Improving a nanobody against a TetR family regulator, swap by swap

The starting design is a 119-residue nanobody modelled against a TetR family transcriptional regulator from Eggerthellaceae.

Target sequence: MSNAATMSPSPDTRPIRPLEGAGEDRRITRSKKAMRKALIELMEEYGFDGFTVNDLCARADLNRGTFYNHFKDKDDLLASLEEGVLEDLERFQAKMATLSMTQAMARAVTRQPLPLLVDLFSYLREQGDFLHAVLGDGGDVRFGPRLRDAICTNLVQSILHERYRNDSSPFVSYYVAFFASAYLGVIVRWIETGMGESPEDMARICMRLLFIKPGESIKL

Starting nanobody: QVQLQESGGGLVQAGGSLRLSCAASGFGGSFFFAGWYRQAPGKEREFVAAINIFEDIAYADSVKGRFTISRDNAKNTVYLQMNSLKPEDTAVYYCAALFLVAFGWYLYWGQGTQVTVSS

A model of the two together, with the target as the first chain:
């Protein structure tokens, strides 16, 4: 049985306009958005270890009962958000498996952005506030490697010719690690600098980085 | 310096055939990727066909079944056999090739060859 908070009567709470079909799903969605926002803000301000569940609930304008109805503690909330991002990224895995190196290179030659990469960077921008907090100094040091493995490693393996994707030689393993880590660095830089470049620009940059040679003029 | 030279363009009647060649010179190895692109007046350059060193091939939907790309590694040459030509195939055809070197891919373009298909 939950001791979950009802809709709070606090002075800051505006009346909820009656909606036909309004229900607990909307309250749950609203509560989870508020907890997500509060977690992001507090991580940026104090670091993950610098605040309590009480601080989070106060920031989200929620009762502790509402929080504990969904999560064991703030670690559970953070893990839930991290897993949500990783699950959302799974929708790209099937598309990555169909990625033809020849077709990807054909598009890169004319600087046309690869639609898969545009979709990926669009999603990362949607999650930009969370990613900035979690990948930053006060976040979760374990998340970067998980993000790399979920997306960057798979992208690098899709660029390799099929005969090398299952190759167990040490060189292929280090090649994949080298480029996957480089692409995580590209993502982190984009987020750290405020995501000024569009998802289309980022898709072009990622493919262009494969073709830079010494002495070449760097442009989009 | 690597240079790409296209040849085989010209004027042909609809339903006819042409064979384009793109010969690479100035490089001691084979290209890793080569492709044909075309540009009609007032339009952006568009992909036609590509082949990599493993002979994996890609075609634009508009040319599938009519065009065939192939390569001759001994001559460092890529070919585009164009059959059942249509007036819509009229364009300047460009060869592009990627050569793999120590730290990346080097992209080269040819000067282009005109293909004109009359009705």
């Amino acid at each position: 049985m939950s001791n979950a908070a009802t809709m709070s009567p606090s002075p800051d709470t505006r009346p909820i306009r009656p909606l036909e079909g309004a229900g607990e799903d909307r309250r749950i969605t609203r509560s989870k958005k508020a907890m997500r926002k509060a977690l992001i803000e507090l991580m940026e301000e104090y670091g993950f270890d610098g605040f309590t569940v009480n601080d989070l609930c106060a920031r989200a304008d929620l009762n502790r009962g509402t929080f504990y109805n969904h999560f064991k503690d703030k670690d559970d909330l953070l893990a839930s958000l991290e897993e949500g991002v990783l699950e959302d990224l799974e929708r790209f895995q099937a598309k990555m498996a169909t990625l033809s190196m020849t077709q990807a290179m054909a598009r890169a030659v004319t600087r046309q952005p690869l639609p898969l990469l545009v979709d990926l960077f669009s999603y990362l921008r949607e999650q930009g506030d969370f990613l900035h907090a979690v990948l930053g100094d006060g976040g979760d040091v374990r998340f970067g490697p998980r993000l790399r493995d979920a997306i960057c490693t798979n992208l690098v393996q899709s660029i390799l010719h099929e005969r090398y994707r299952n190759d167990s030689s040490p060189f292929v393993s280090y090649y994949v690690a080298f480029f996957a880590s480089a692409y995580l660095g590209v993502i982190v830089r984009w987020i750290e600098t405020g995501m000024g470049e569009s998802p289309e620009d980022m898709a072009r940059i990622c493919m262009r980085l494969l073709f830079i040679k010494p002495g070449e003029s760097i442009k989009l | 310096q690597v240079q790409l030279q296209e040849s085989g363009g010209g004027l042909v009647q609809a339903g006819g055939s042409l064979r384009l060649s793109c010969a690479a010179s100035g490089f001691g190895g084979s290209f890793f990727f080569a492709g044909w692109y075309r540009q009609a007046p007032g339009k952006e350059r568009e992909f036609v066909a590509a082949i990599n060193i493993f002979e994996d091939i890609a075609y634009a939907d508009s040319v599938k079944g009519r065009f065939t790309i192939s390569r001759d590694n001994a001559k460092n040459t890529v070919y585009l056999q164009m059959n059942s030509l249509k007036p819509e195939d009229t364009a300047v055809y460009y060869c592009a090739a990627l050569f793999l070197v120590a730290f990346g891919w080097y992209l080269y373009w040819g000067q282009g060859t005109q293909v004109t298909v009359s009705s």

All structures and binding effects here are computed estimates that await testing in the laboratory. Numbering runs sequentially along each chain, without an antibody scheme, and residues belong to the nanobody unless marked as the target's.

The nanobody sits against a largely nonpolar target helix bearing Thr102, Met105, Ala106 and Val109. Phe32 and Phe33 of CDR1 meet this helix, as do framework residues Tyr37, Phe47 and Trp109. In CDR2, Asn52 hydrogen-bonds to target Thr102 and Asp56 to target His161. CDR3 reaches a neighboring stretch, with Trp105 against target Leu210 and Phe211 and Tyr106 against target Lys213 and Pro214. Each new design is made from the running best, initially this one, and compared with it.

1. The swaps F33Y, N52S and L107T give a predicted loss. Phe33 and Leu107 of CDR3 originally lie against the target helix, while Asn52 bonds to target Thr102. The new design has no reliable pose. Adding hydroxyls at nonpolar contacts and shortening a hydrogen-bonding side chain could each be responsible.

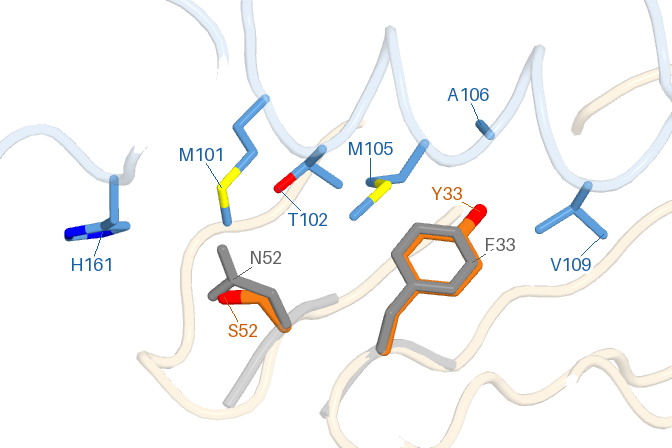
F33Y and N52S near target Thr102, Met105 and Ala106, with old side chains gray, new ones orange and target residues blue. Only one of the repeated predictions is pictured each time, with dashes for its possible hydrogen bonds; the text follows the consensus of the predictions, so the two can differ.

2. Combining D56I, A58R and L107M also ranks worse. Isoleucine cannot reproduce the hydrogen bond from Asp56 to target His161, and arginine may be too large where Ala58 rests on target Thr102 and Gln103. These remain guesses, because the calculation cannot place this nanobody with confidence.

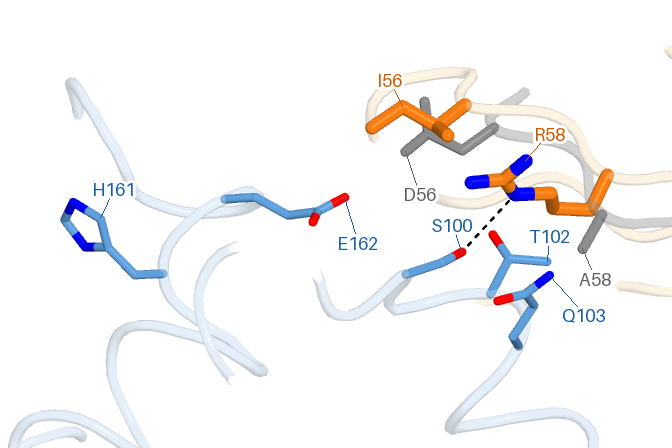
A58R and D56I beside target Thr102, Gln103 and His161.

3. W105L, in CDR3, is favored by the calculation and becomes the running best. Tryptophan presses on target Met105, Leu210 and Phe211, whereas leucine only grazes the methionine and phenylalanine. Elsewhere, Phe33 reaches target Val109 and Asp56 gains a backbone hydrogen bond with target Thr102. Replacing the bulky ring may let the nanobody settle more closely on the helix.

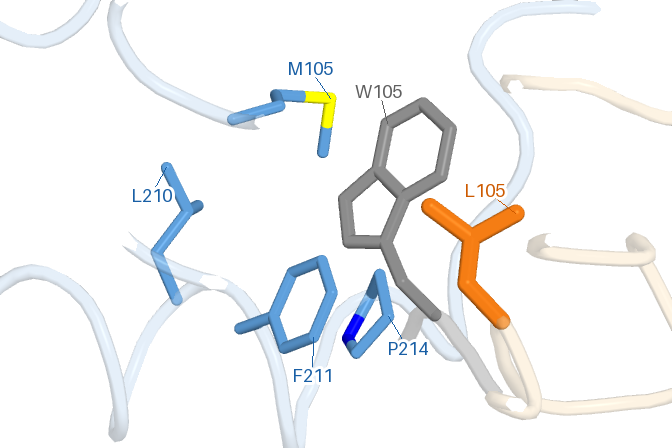
W105L with target Met105, Leu210 and Phe211.

4. Together, the CDR3 swaps V101R, A102G and G104L bring a predicted gain and are carried forward. Positions 101 and 102 make no lasting target contact before or after, but Leu104 meets target Ile212 where glycine offered no side chain. Leu105 now forms a backbone-to-backbone hydrogen bond with that isoleucine, Tyr106 leans on it, and Leu107 reaches target Phe211. The whole loop seems better seated, though no single swap can take the credit.

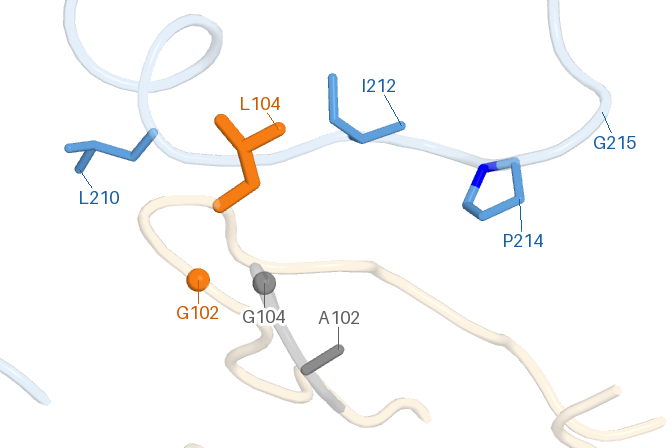
G104L and A102G with target Leu210, Ile212 and Pro214.

5. The design with F32Y, F103I and L107E ranks better and takes over as the running best. Phe103 only brushes target Phe179, but Ile103 nestles among target Leu160, Tyr175, Phe179 and Leu210, with a backbone hydrogen bond to the tyrosine. Glu107 trades contact with target Val109 for a salt bridge to target Arg111, keeping a backbone bond to target Ile212. Tyr32 has no steady contact. Filling the hydrophobic pocket and pairing the charges are both plausible contributors.

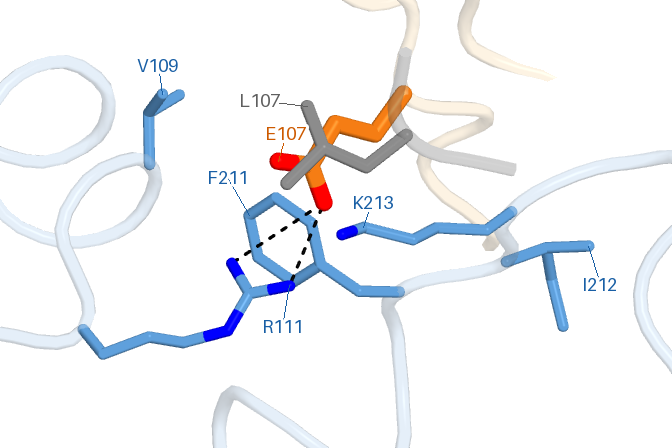
L107E among target Val109, Arg111, Phe211, Ile212 and Lys213.

6. G29L, N52L and I57T leave the ranking about unchanged and are not kept. Leu52 replaces the hydrogen bond to target Thr102 with nonpolar contact on target Met101 and Thr102, while Phe33 loses touch with that threonine. The exchange may be roughly even. Position 29 stays off the target, and position 57 remains marginal.

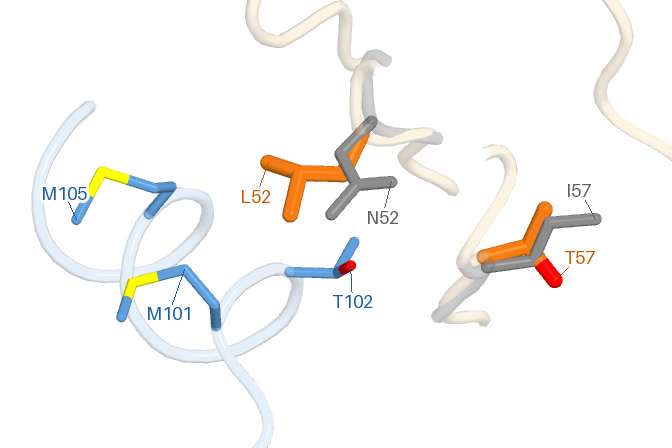
N52L and I57T near target Met101, Thr102 and Met105.

7. A large predicted loss follows L104I, E107Q and Y108L. Position 104 leaves target Leu210, and position 108 leaves target Pro214. Gln107 bonds to the backbone of target Val109, giving up the salt bridge and the backbone bond to target Ile212. Ile103 also slips from target Leu160, suggesting that CDR3 loosens along much of its length.

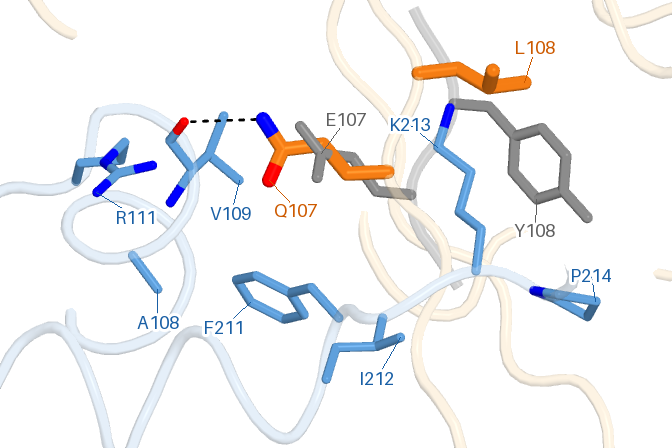
E107Q and Y108L with target Val109, Arg111, Ile212 and Pro214.

8. On its own, I51H in CDR2 is strongly disfavored. Either side chain only skims target Thr102, so the direct contacts explain little. Farther away, Ile103 loses target Leu160 and Leu210, and Asp56 comes close to the like charge of target Glu162. Isoleucine may support the nanobody's own structure in a way that polar histidine cannot.

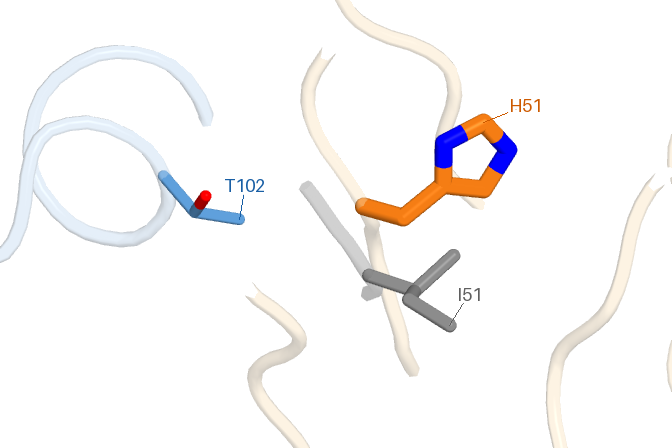
I51H next to target Thr102.

9. With F33Y, L105G and Y106W, the design ranks far worse. Tyr33 loses target Ala106, and Trp106 exchanges target Ile212 for Lys213. Gly105 has no side chain to cover target Met105 and Phe211, and neither it nor Glu107 keeps a backbone bond to target Ile212. Glycine's flexibility may undermine that pairing, although the other swaps could share the blame.

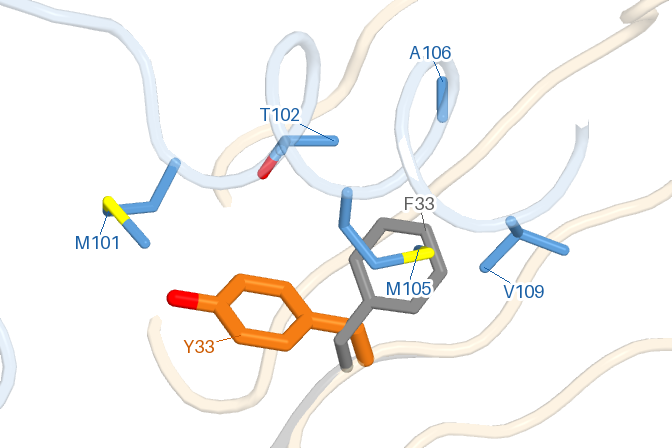
F33Y against target Thr102, Met105, Ala106 and Val109.

10. The calculation strongly disfavors L98Y, L100F and Y106L. In the running best, Leu98 fits among target Met105, Val109 and Phe211, Leu100 touches target His161, and Tyr106 covers target Ile212 and Pro214. No dependable pose emerges after the swaps. Crowding by the larger, more polar Tyr98 is one possible cause.

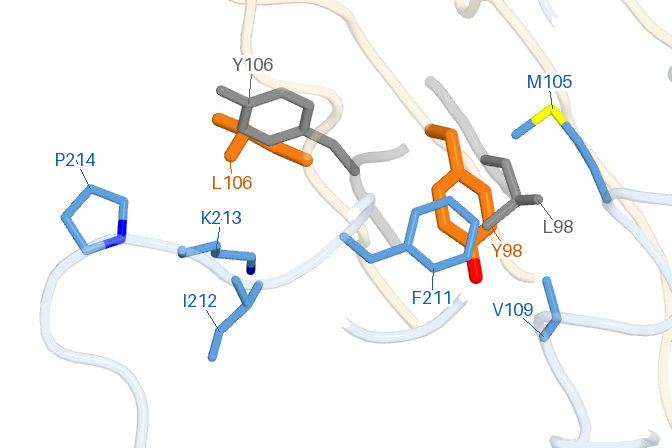
L98Y and Y106L with target Met105, Val109, Phe211, Ile212 and Pro214.

11. N52L alone ranks about the same, so the running best stands. As in design 6, leucine gives up a hydrogen bond to lie on target Met101 and Thr102, and Phe33 loses the threonine. Tyr32 also picks up target Met105. The asparagine's hydrogen bond therefore appears replaceable by nonpolar contact.

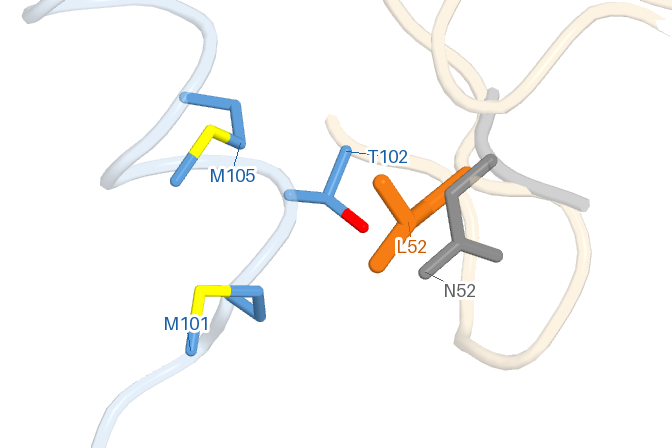
N52L beside target Met101, Thr102 and Met105.

12. F54N, L98I and E107Q produce no clear predicted change and are set aside. Asn54 lets go of target Glu162, while Ile98 keeps the same partners as leucine. Gln107 loses the salt bridge but bonds to the backbone of target Val109 and, unlike in design 7, retains its backbone bond to target Ile212. This hints that backbone pairing matters more here than charge.

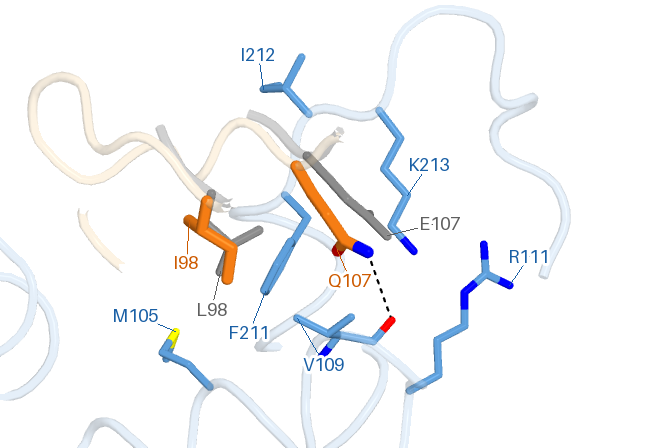
E107Q and L98I with target Val109, Arg111, Phe211 and Ile212.

13. The combination of E55G, L98I and L104A ranks far worse. Small Ala104 keeps only a faint touch on target Leu210, Ile98 loses target Met105, and position 55 has no steady contact either way. The pose shifts, and Ile103 parts from target Leu160. Since design 12 tolerates L98I, lost bulk at 104 or added flexibility at 55 seems the likelier cause.

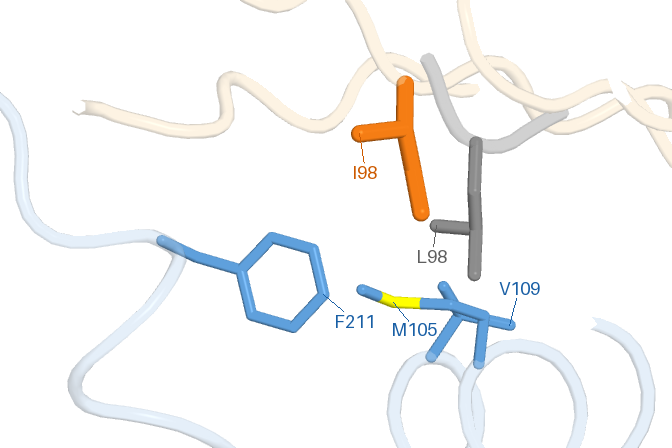
L98I among target Met105, Val109 and Phe211.

14. F31I, N52L and F54N yield a predicted gain, making this the running best. Leu52 again rests on target Met101 and Thr102, Asn54 releases target Glu162, and position 31 stays off the target. Tyr32 gains target Met105, and Asp56 adds a hydrogen bond to target Thr102. Because N52L is neutral alone and F54N appears in a neutral design, the benefit may come from F31I or from the combination; the contacts do not settle which.

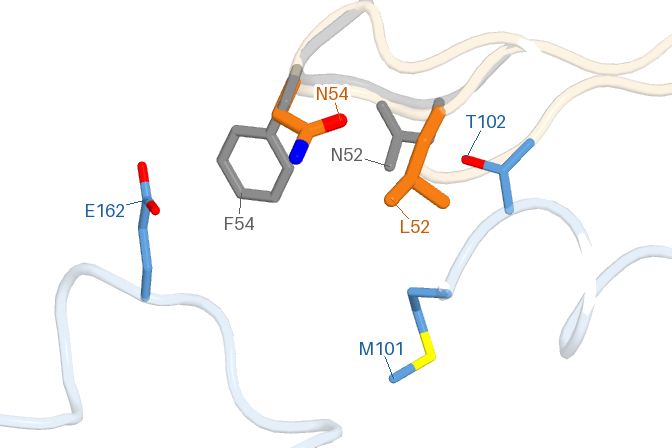
N52L and F54N with target Met101, Thr102 and Glu162.

15. The single CDR3 swap Y108R causes a large predicted loss. Tyrosine lies on target Pro214, a common pairing of aromatic and proline rings, whereas arginine finds no stable partner. Neighboring Glu107 loses its backbone bond to target Ile212, and Leu105 leaves target Met105. The ring probably helps hold this stretch of CDR3 in place, which also fits the result with leucine in design 7.

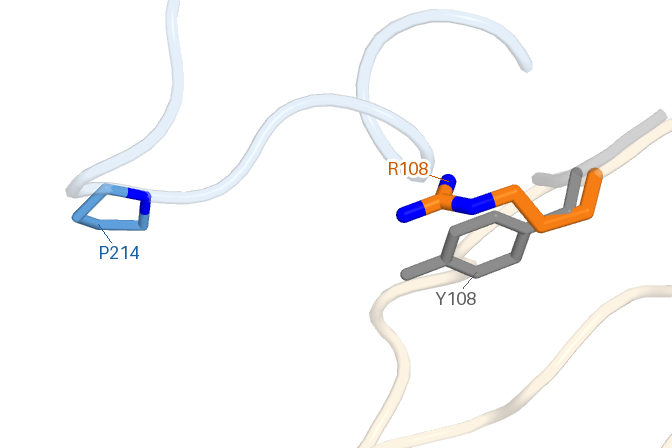
Y108R beside target Pro214.

16. I103F, L105F and E107Q are heavily disfavored as a set. Phe103 keeps target Tyr175 and Phe179 and adds target Phe171, but no longer reaches target Ile159, Leu160 or Leu210. Positions 105 and 107 lose their backbone bonds to target Ile212, and the salt bridge goes too. The rings may be too bulky to seat the loop, consistent with the gains when aromatics leave these positions in designs 3 and 5.

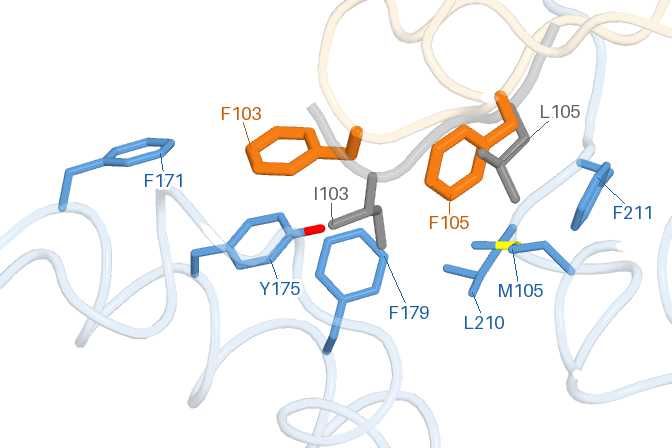
I103F and L105F near target Met105, Tyr175, Phe179 and Phe211, with the old binder laid onto the new pose.

17. By itself, F33I ranks far worse. Phe33 spans target Thr102, Met105, Ala106 and Val109, and with isoleucine the calculation finds no convincing placement. Hydrophobicity alone seems insufficient: a broad, flat ring may cover this helix face in a way that a short, branched chain cannot.

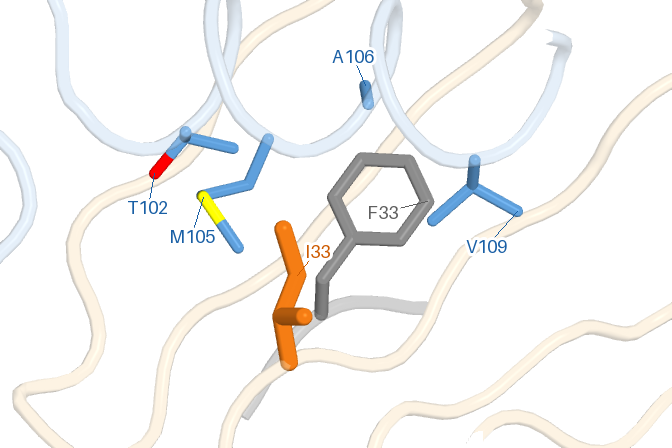
F33I with target Thr102, Met105, Ala106 and Val109.

18. Introducing Y32R, L105I and Y106W gives a large predicted loss. Beforehand, Tyr32 and Leu105 touch target Met105, the Leu105 backbone pairs with target Leu210 and Ile212, and Tyr106 covers target Ile212 and Pro214. The new pose is too uncertain to read. A charge beside methionine, branching near the paired backbone or a larger ring could each interfere.

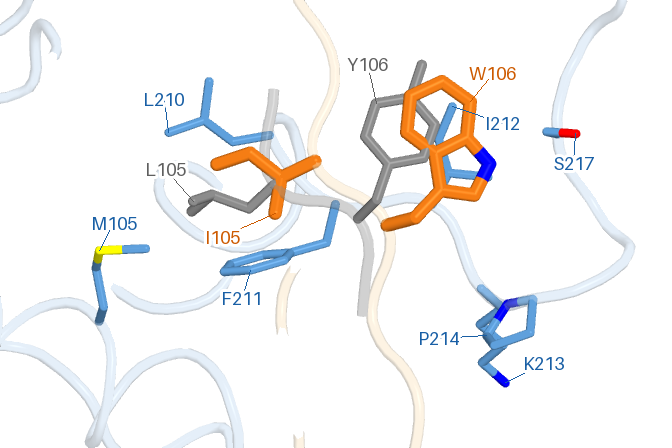
L105I and Y106W with target Met105, Leu210, Phe211, Ile212 and Pro214.

The overall best is design 14, which ranks far better than the start and has a confidently predicted interface. It carries F31I, F32Y, N52L, F54N, V101R, A102G, F103I, G104L, W105L and L107E.

Final nanobody: QVQLQESGGGLVQAGGSLRLSCAASGFGGSIYFAGWYRQAPGKEREFVAAILINEDIAYADSVKGRFTISRDNAKNTVYLQMNSLKPEDTAVYYCAALFLRGILLYEYWGQGTQVTVSS

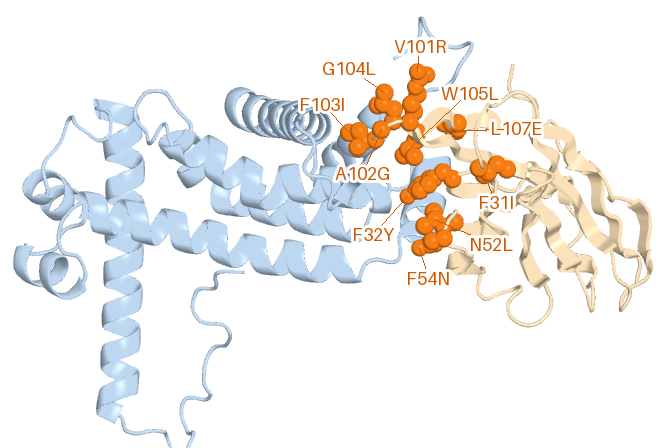
The whole final complex, with the target pale blue, the binder pale orange and side chains that differ from the start as orange spheres.

Against this target, the predictions favor a binder that covers the helix around target Met105 with nonpolar side chains. Phenylalanine at 33 is central, supported by Tyr37, Phe47, Trp109 and an aliphatic residue at 98. Position 52 accepts either asparagine or leucine.

In CDR3, they favor isoleucine at 103 for the pocket lined by target Leu160, Tyr175, Phe179 and Leu210, leucines at 104 and 105, and tyrosines at 106 and 108 against target Pro214. These side chains appear to position the backbone at 105 and 107 for pairing with target Ile212. Glutamate at 107 complements target Arg111, although glutamine is tolerated in a design that preserves the pairing.

The calculation disfavors replacing the ring at 33 with isoleucine or at 108 with arginine, and putting histidine at 51. Evidence mostly from combined swaps also argues against aromatic bulk at 98, 103 or 105 and very small residues at 104 or 105. The recurring warning signs in the models are position 103 withdrawing from target Leu160 and the CDR3 backbone separating from target Ile212.